# Substitutions in a nanobody against a cyclic nucleotide-binding domain-containing protein

The target was a cyclic nucleotide-binding domain-containing protein from Hyphomicrobiales.

Target sequence: MDFRQLARGLGTVINYAAGDVVFREGDEPAHAYIVLTGRIEVSSRGKLIEEVSEGRAFGIVSLIDRKPRSATAKAIAPSEIALVDAKQFRFMVETTPNFIWYVLSEVVDRLRATNSAL

Starting nanobody, numbered sequentially along the chain: QVQLVESGGGLVQAGGSLRLSCAASGSTSNLVYMGWYRQAPGKQRELVAAINPGDITLYGDFVKGRFTISRGNAKNTVYLQMNSLSVEDTAVYYCAANILGPGGTVNLYWGQGTQVTVSS

All structures and binding outcomes described here were computed, and none was measured.

Round 1. The variant carrying N98E and L108V, both in CDR3, was predicted to bind worse than the starting design, which remained the parent. In that design, binder Asn98 had grazed target Leu6, and binder Leu108 had grazed target Gly9. The variant could not be placed reliably on the target, so there were no new contacts to compare. A negative charge beside a leucine may have been unfavorable, but the effects of the two substitutions could not be separated.

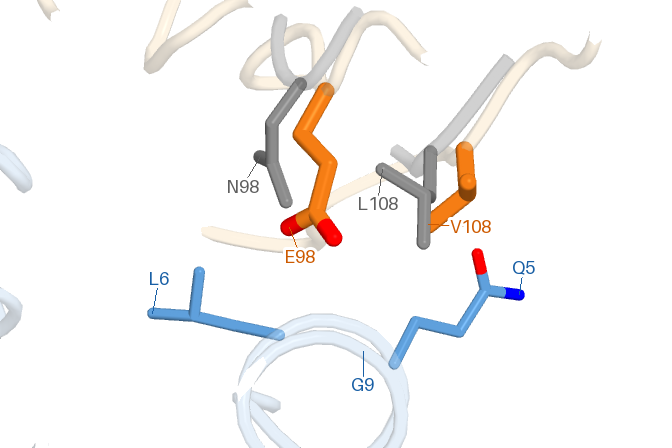
N98E and L108V beside target Gln5, Leu6 and Gly9, with old side chains in gray, new ones in orange and target residues in blue. These views use one predicted model apiece and draw its polar contacts as dashes; the discussion ignores those that don't recur across predictions.

Round 2. With I56L in CDR2, the nanobody ranked above the parent in predicted binding and became the new parent. Like the isoleucine before it, Leu56 lay against target Phe91 and Glu94, while nearby binder Asn52 gained a hydrogen bond to target Thr95. Leucine branches one carbon farther from the backbone, which may have let the loop settle more comfortably against this helix.

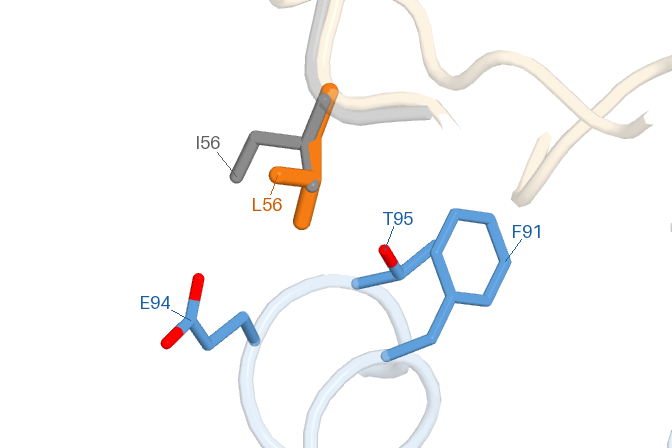
I56L with target Phe91, Glu94 and Thr95.

Round 3. L100G in CDR3: predicted binding held steady, and the parent was kept. Binder Leu100 had rested on target Pro97, whereas glycine, which has no side chain, made no lasting contact. Either that hydrophobic contact was worth little, or the added backbone freedom made up for its loss.

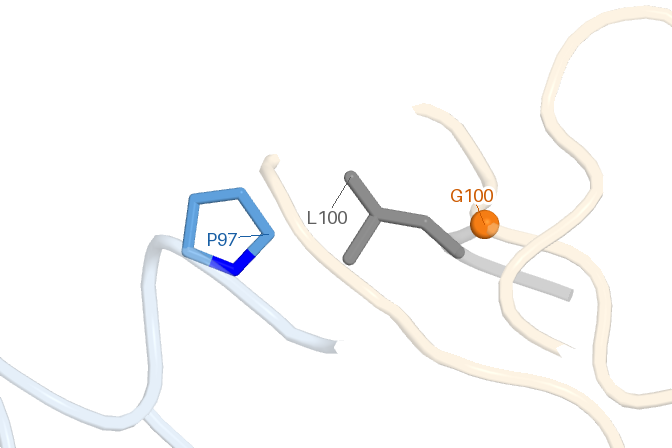
L100G with target Pro97.

Round 4. Given Y33W in CDR1, the variant was expected to fall far short of the parent in binding, and it was dropped. Binder Tyr33 had touched target Leu10, Phe91 and Thr95, spanning two helices. With tryptophan, no trustworthy model of the complex emerged. The larger indole ring may not have fitted the space that tyrosine occupied, although no contacts were available to confirm this.

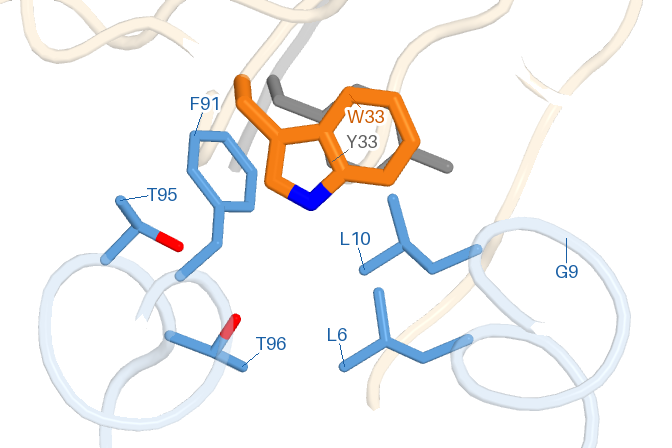
Y33W with target Leu6, Gly9, Leu10, Phe91, Thr95 and Thr96.

Round 5. The T105Y variant was predicted to be about as good a binder as the parent and was not carried forward. Thr105, in the binder's CDR3, had made no consistent contact, while the tyrosine reached Asp2 in the target's N-terminal loop. An aromatic ring against a small charged residue probably buried too little hydrophobic surface to matter.

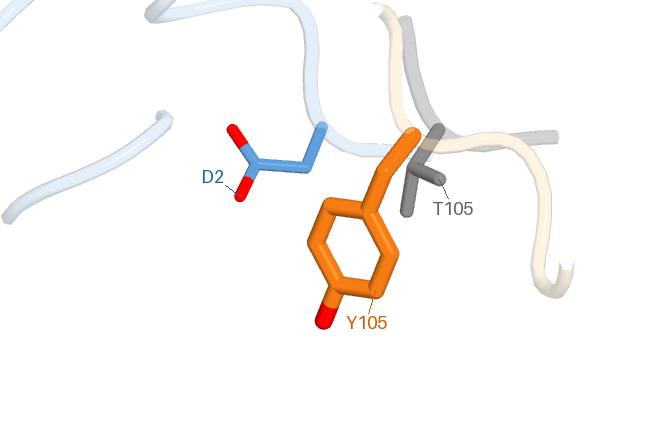
T105Y with target Asp2.

Round 6. With L58I in CDR2, the nanobody ranked far below the parent in computed binding, so Leu58 stayed. Both side chains lay against target Lys87, Gln88 and Phe91, but the variant lost the hydrogen bond from binder Asn52 to target Thr95. Branching next to the backbone may have shifted CDR2 on the helix, though the contacts only partly accounted for so large a drop. As at position 56, the predictions preferred leucine to its isomer.

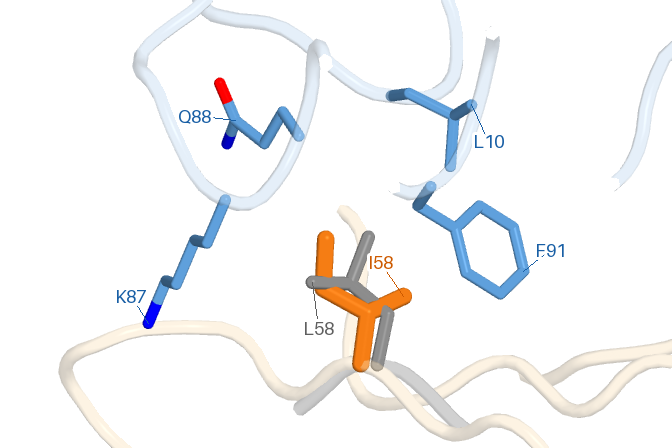
L58I with target Leu10, Lys87, Gln88 and Phe91.

Round 7. V106S in CDR3: modelled binding improved, and the variant, now carrying I56L and V106S, became the parent. Binder Val106 had nestled against target Phe3 and Leu6, whereas serine only brushed target Asp2, Gln5 and Leu6. Binder Leu47 also lost its contact with target Leu10. These thinner contacts did not explain the gain, although a small polar residue may have suited the neighborhood of target Asp2 and Gln5.

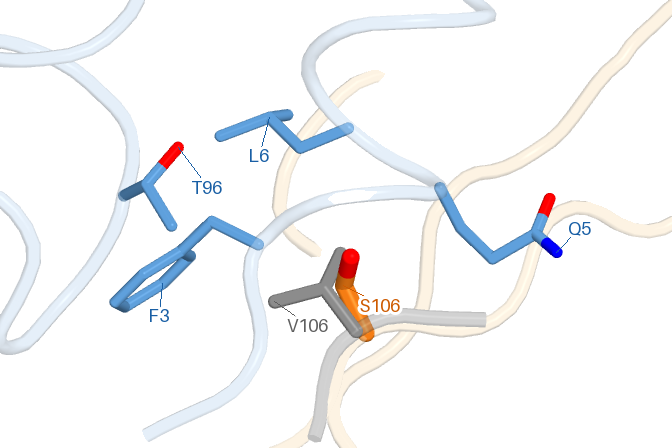
V106S with target Phe3, Gln5, Leu6 and Thr96.

Round 8. Given N52S in CDR2, the variant was expected to roughly equal the parent in binding, and Asn52 was retained. The shorter serine still touched target Thr95 but no longer hydrogen-bonded to it. Elsewhere, target Lys87 gained a backbone hydrogen bond with binder Tyr59 and a salt bridge with binder Asp61. Those gains may have offset the missing bond.

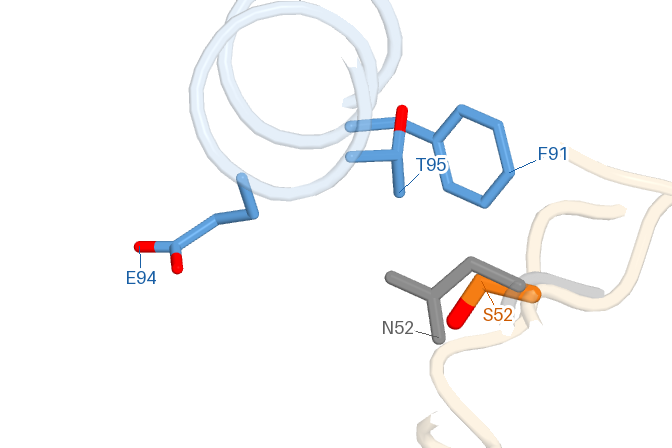
N52S with target Phe91, Glu94 and Thr95.

Round 9. The variant combining G54R and Y59L in CDR2 was predicted to bind about as well as the parent, which stayed in place. Binder Gly54 had no persistent contact, whereas arginine formed a hydrogen bond to the backbone of target Glu94. Neither tyrosine nor leucine at binder position 59 engaged the target consistently. The new bond may have added little, or Y59L may have cancelled its benefit.

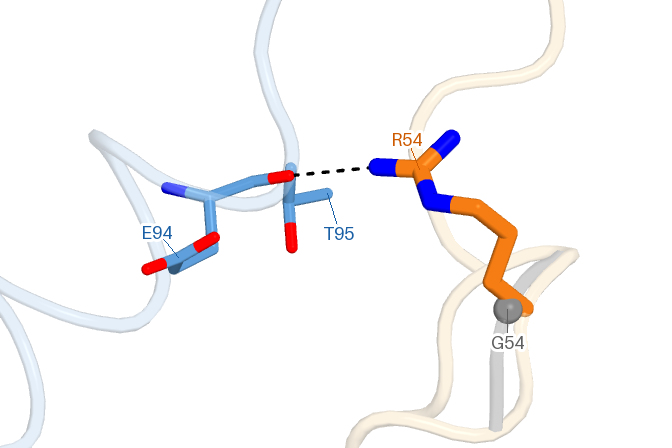
G54R with target Glu94 and Thr95.

Round 10. With L108G in CDR3, the nanobody ranked below the parent in predicted binding and was set aside. The light contact between binder Leu108 and target Gly9 disappeared, while binder Tyr33 gained contact with target Leu6 and binder Asp61 paired with target Lys87. These changes offered no clear reason for the decline. Leucine may have supported the shape of CDR3 in a way that flexible glycine could not.

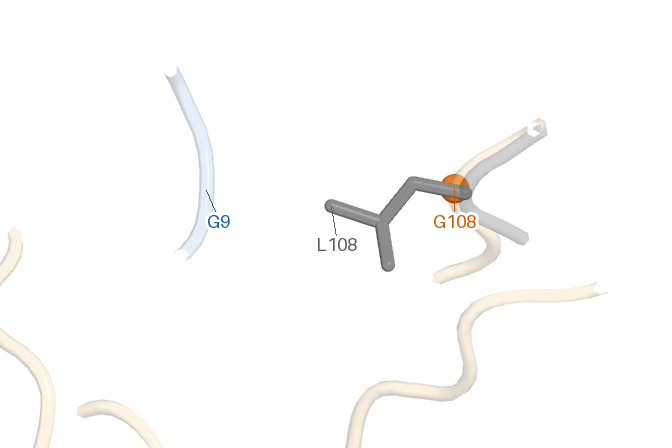
L108G with target Gly9.

Round 11. L100R in CDR3: computed binding stayed about level, and the parent was unchanged. Leucine's contact with target Pro97 gave way to a glancing one between arginine and target Thr96. Binder Tyr33 picked up target Leu6 and binder Asp61 formed its salt bridge with target Lys87, while binder Val32 lost target Thr95. Since both glycine and arginine were tolerated, position 100 did not appear to need a hydrophobic side chain.

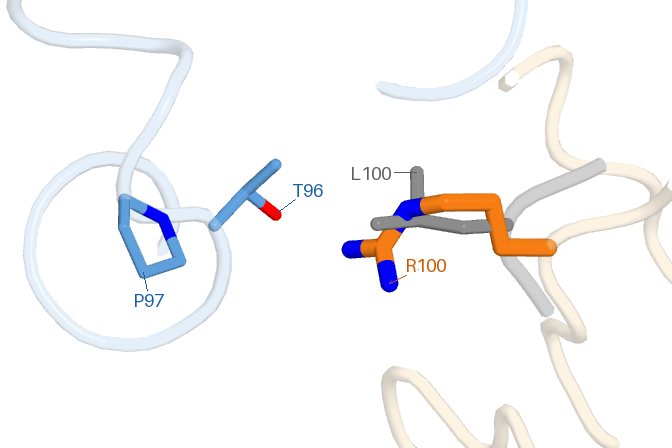
L100R with target Thr96 and Pro97.

Round 12. Given D55G in CDR2, the variant was expected to bind much like the parent, and it was not adopted. Neither aspartate nor glycine held a contact with the target, although binder Asn52 gained one with target Phe91. The negative charge at position 55 seemed to contribute little, consistent with its distance from the target surface.

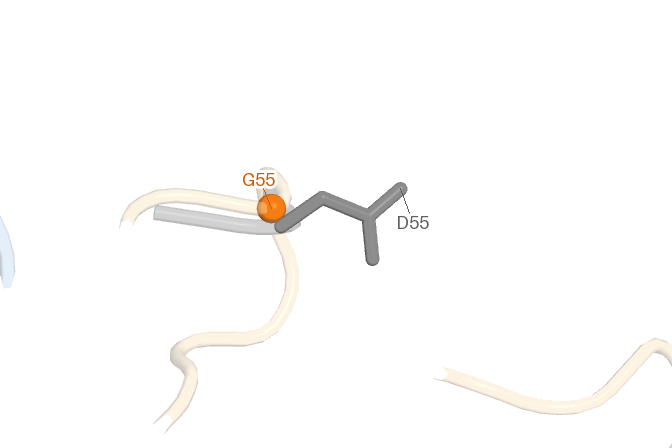
D55G, with no target residue near enough to be drawn.

Round 13. The N52R variant was predicted to be a far worse binder than the parent and was discarded. Arginine kept this CDR2 position in contact with target Thr95 but lost the hydrogen bond. Serine had given up the same bond without a net penalty in round 8, so arginine's bulk or charge probably imposed a further cost this close to the helix.

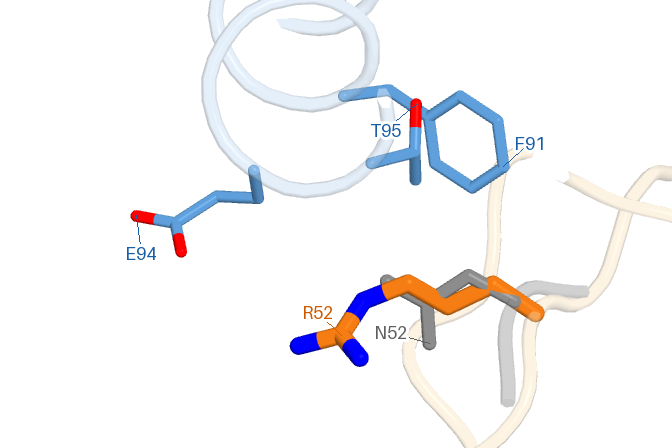
N52R with target Phe91, Glu94 and Thr95.

Round 14. With G54R in CDR2 and L100G in CDR3, the nanobody ranked above the parent in modelled binding, and both substitutions joined I56L and V106S in the new parent. Binder Arg54 again reached the backbone of target Glu94 with a hydrogen bond, while Gly100 gave up the contact with target Pro97. Binder Tyr33 gained contact with target Leu6, binder Asn52 met target Phe91, and binder Asp61 formed its salt bridge with target Lys87. Binder Val32 lost target Thr95 and Thr96. Removing the leucine may have let the nanobody reseat itself to use the arginine's bond. Neither substitution could be credited alone, since L100G had been neutral on an earlier parent and G54R had been neutral alongside Y59L.

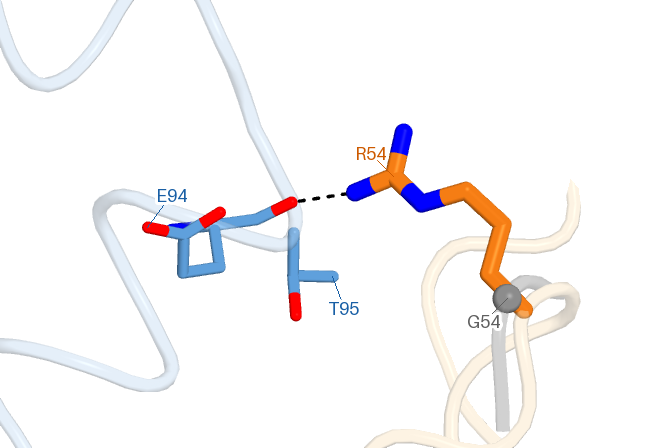
G54R with target Glu94 and Thr95.

Round 15. N52Q in CDR2: predicted binding deteriorated, and the parent was kept. Glutamine preserved the contacts with target Phe91 and Thr95 but not the hydrogen bond to Thr95. It offered the same amide as asparagine on a side chain one methylene longer, which suggested that the bond depended on precise reach.

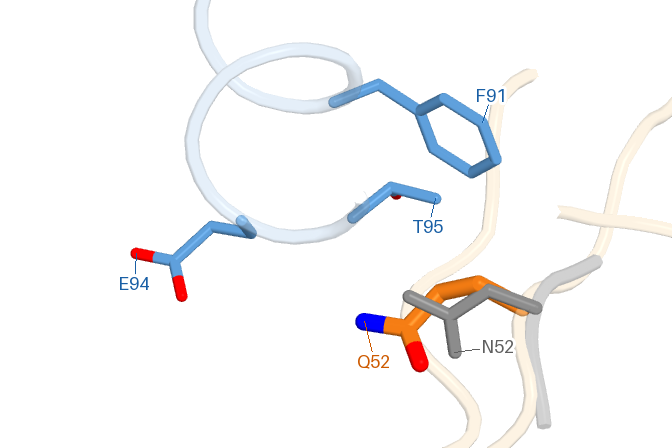
N52Q with target Phe91, Glu94 and Thr95.

Round 16. Given N52S, now made on the parent from round 14, the variant was expected to fall short in binding, so Asn52 stayed. Serine still touched target Thr95 but lost both the hydrogen bond and the contact with target Phe91, while binder Val32 regained target Thr96. In round 8, the same substitution had been neutral and had come with new bonds to target Lys87. This parent already had those bonds, so there may have been less to compensate for the loss.

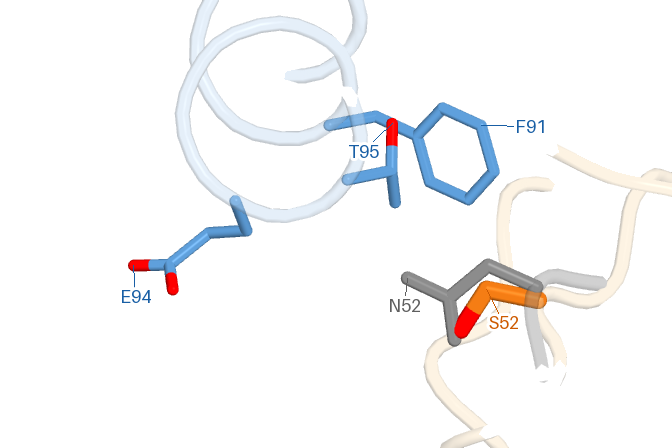
N52S with target Phe91, Glu94 and Thr95.

Round 17. The G104E variant was computed to be a worse binder than the parent and was not kept. Gly104, in the binder's CDR3, had lightly touched target Asp2 and Phe3. Glutamate instead lay against target Met1 and target Asn98, hydrogen-bonding to the latter, and the backbone-to-backbone hydrogen bond between binder Thr105 and target Asp2 was lost. Glycine probably allowed a loop shape that was worth more than the new side-chain contacts.

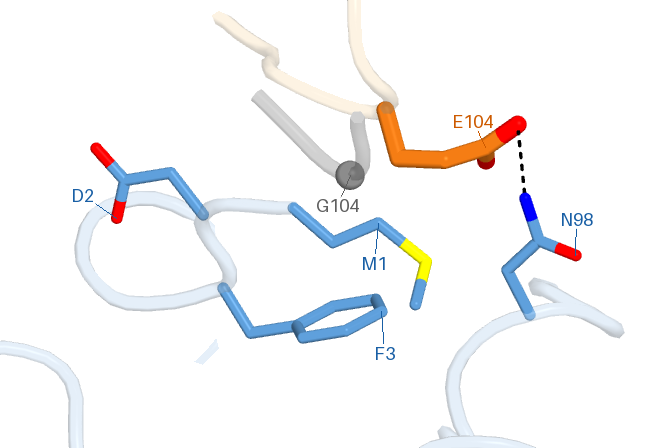
G104E with target Met1, Asp2, Phe3 and Asn98.

The best design overall came from round 14 and carried G54R, I56L, L100G and V106S. It was predicted to bind far better than the starting nanobody, and its interface was modelled with confidence.

Final sequence: QVQLVESGGGLVQAGGSLRLSCAASGSTSNLVYMGWYRQAPGKQRELVAAINPRDLTLYGDFVKGRFTISRGNAKNTVYLQMNSLSVEDTAVYYCAANIGGPGGTSNLYWGQGTQVTVSS

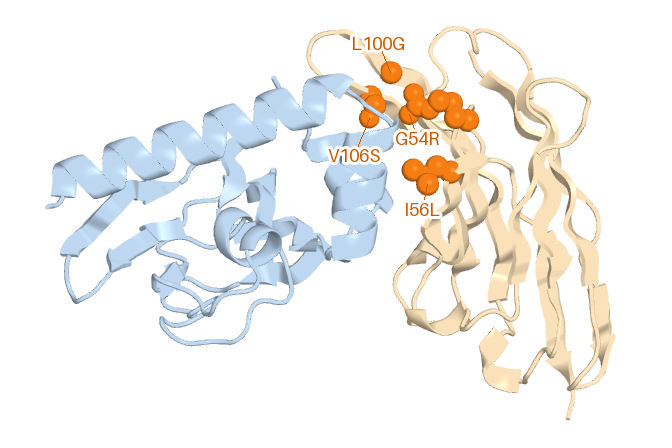
The whole final complex, with the target in pale blue, the binder in pale orange and the side chains that differ from the start as orange spheres.

The predictions favored a binder that fitted closely around target Phe91, which met binder Tyr33, Ala50, Asn52, Leu56 and Leu58. Tyr33 also reached target Leu6 and Leu10, linking the two helices. Leucine was preferred to isoleucine at both 56 and 58. At 52, asparagine was the only residue tried that hydrogen-bonded to target Thr95, and no replacement improved on it.

Polar contacts surrounded this core. Binder Tyr37 and Arg54 bonded to the backbones of target Gly9 and Glu94, respectively. Target Lys87 made a backbone hydrogen bond with binder Tyr59 and a salt bridge with binder Asp61, although that bridge came and went without tracking the outcomes. Asp61 also lay near the like charge of target Asp85, a possible cost that no substitution tested.

In CDR3, the predictions favored small residues near the target's N-terminus, with glycine at 104 and serine at 106, while binder Gly103 and Thr105 made backbone-to-backbone hydrogen bonds with target Asp2. Leucine was best retained at 108. Position 100 was tolerant, and glycine there brought a gain only in the variant that also carried Arg54.

The predictions argued against tryptophan at 33, isoleucine at 58 and arginine at 52 most strongly, and also against glutamine at 52, glutamate at 104, glycine at 108 and, in the final design, serine at 52. Overall, they favored side chains of the right length and branching around target Phe91 and Thr95 over extra side-chain contacts from CDR3.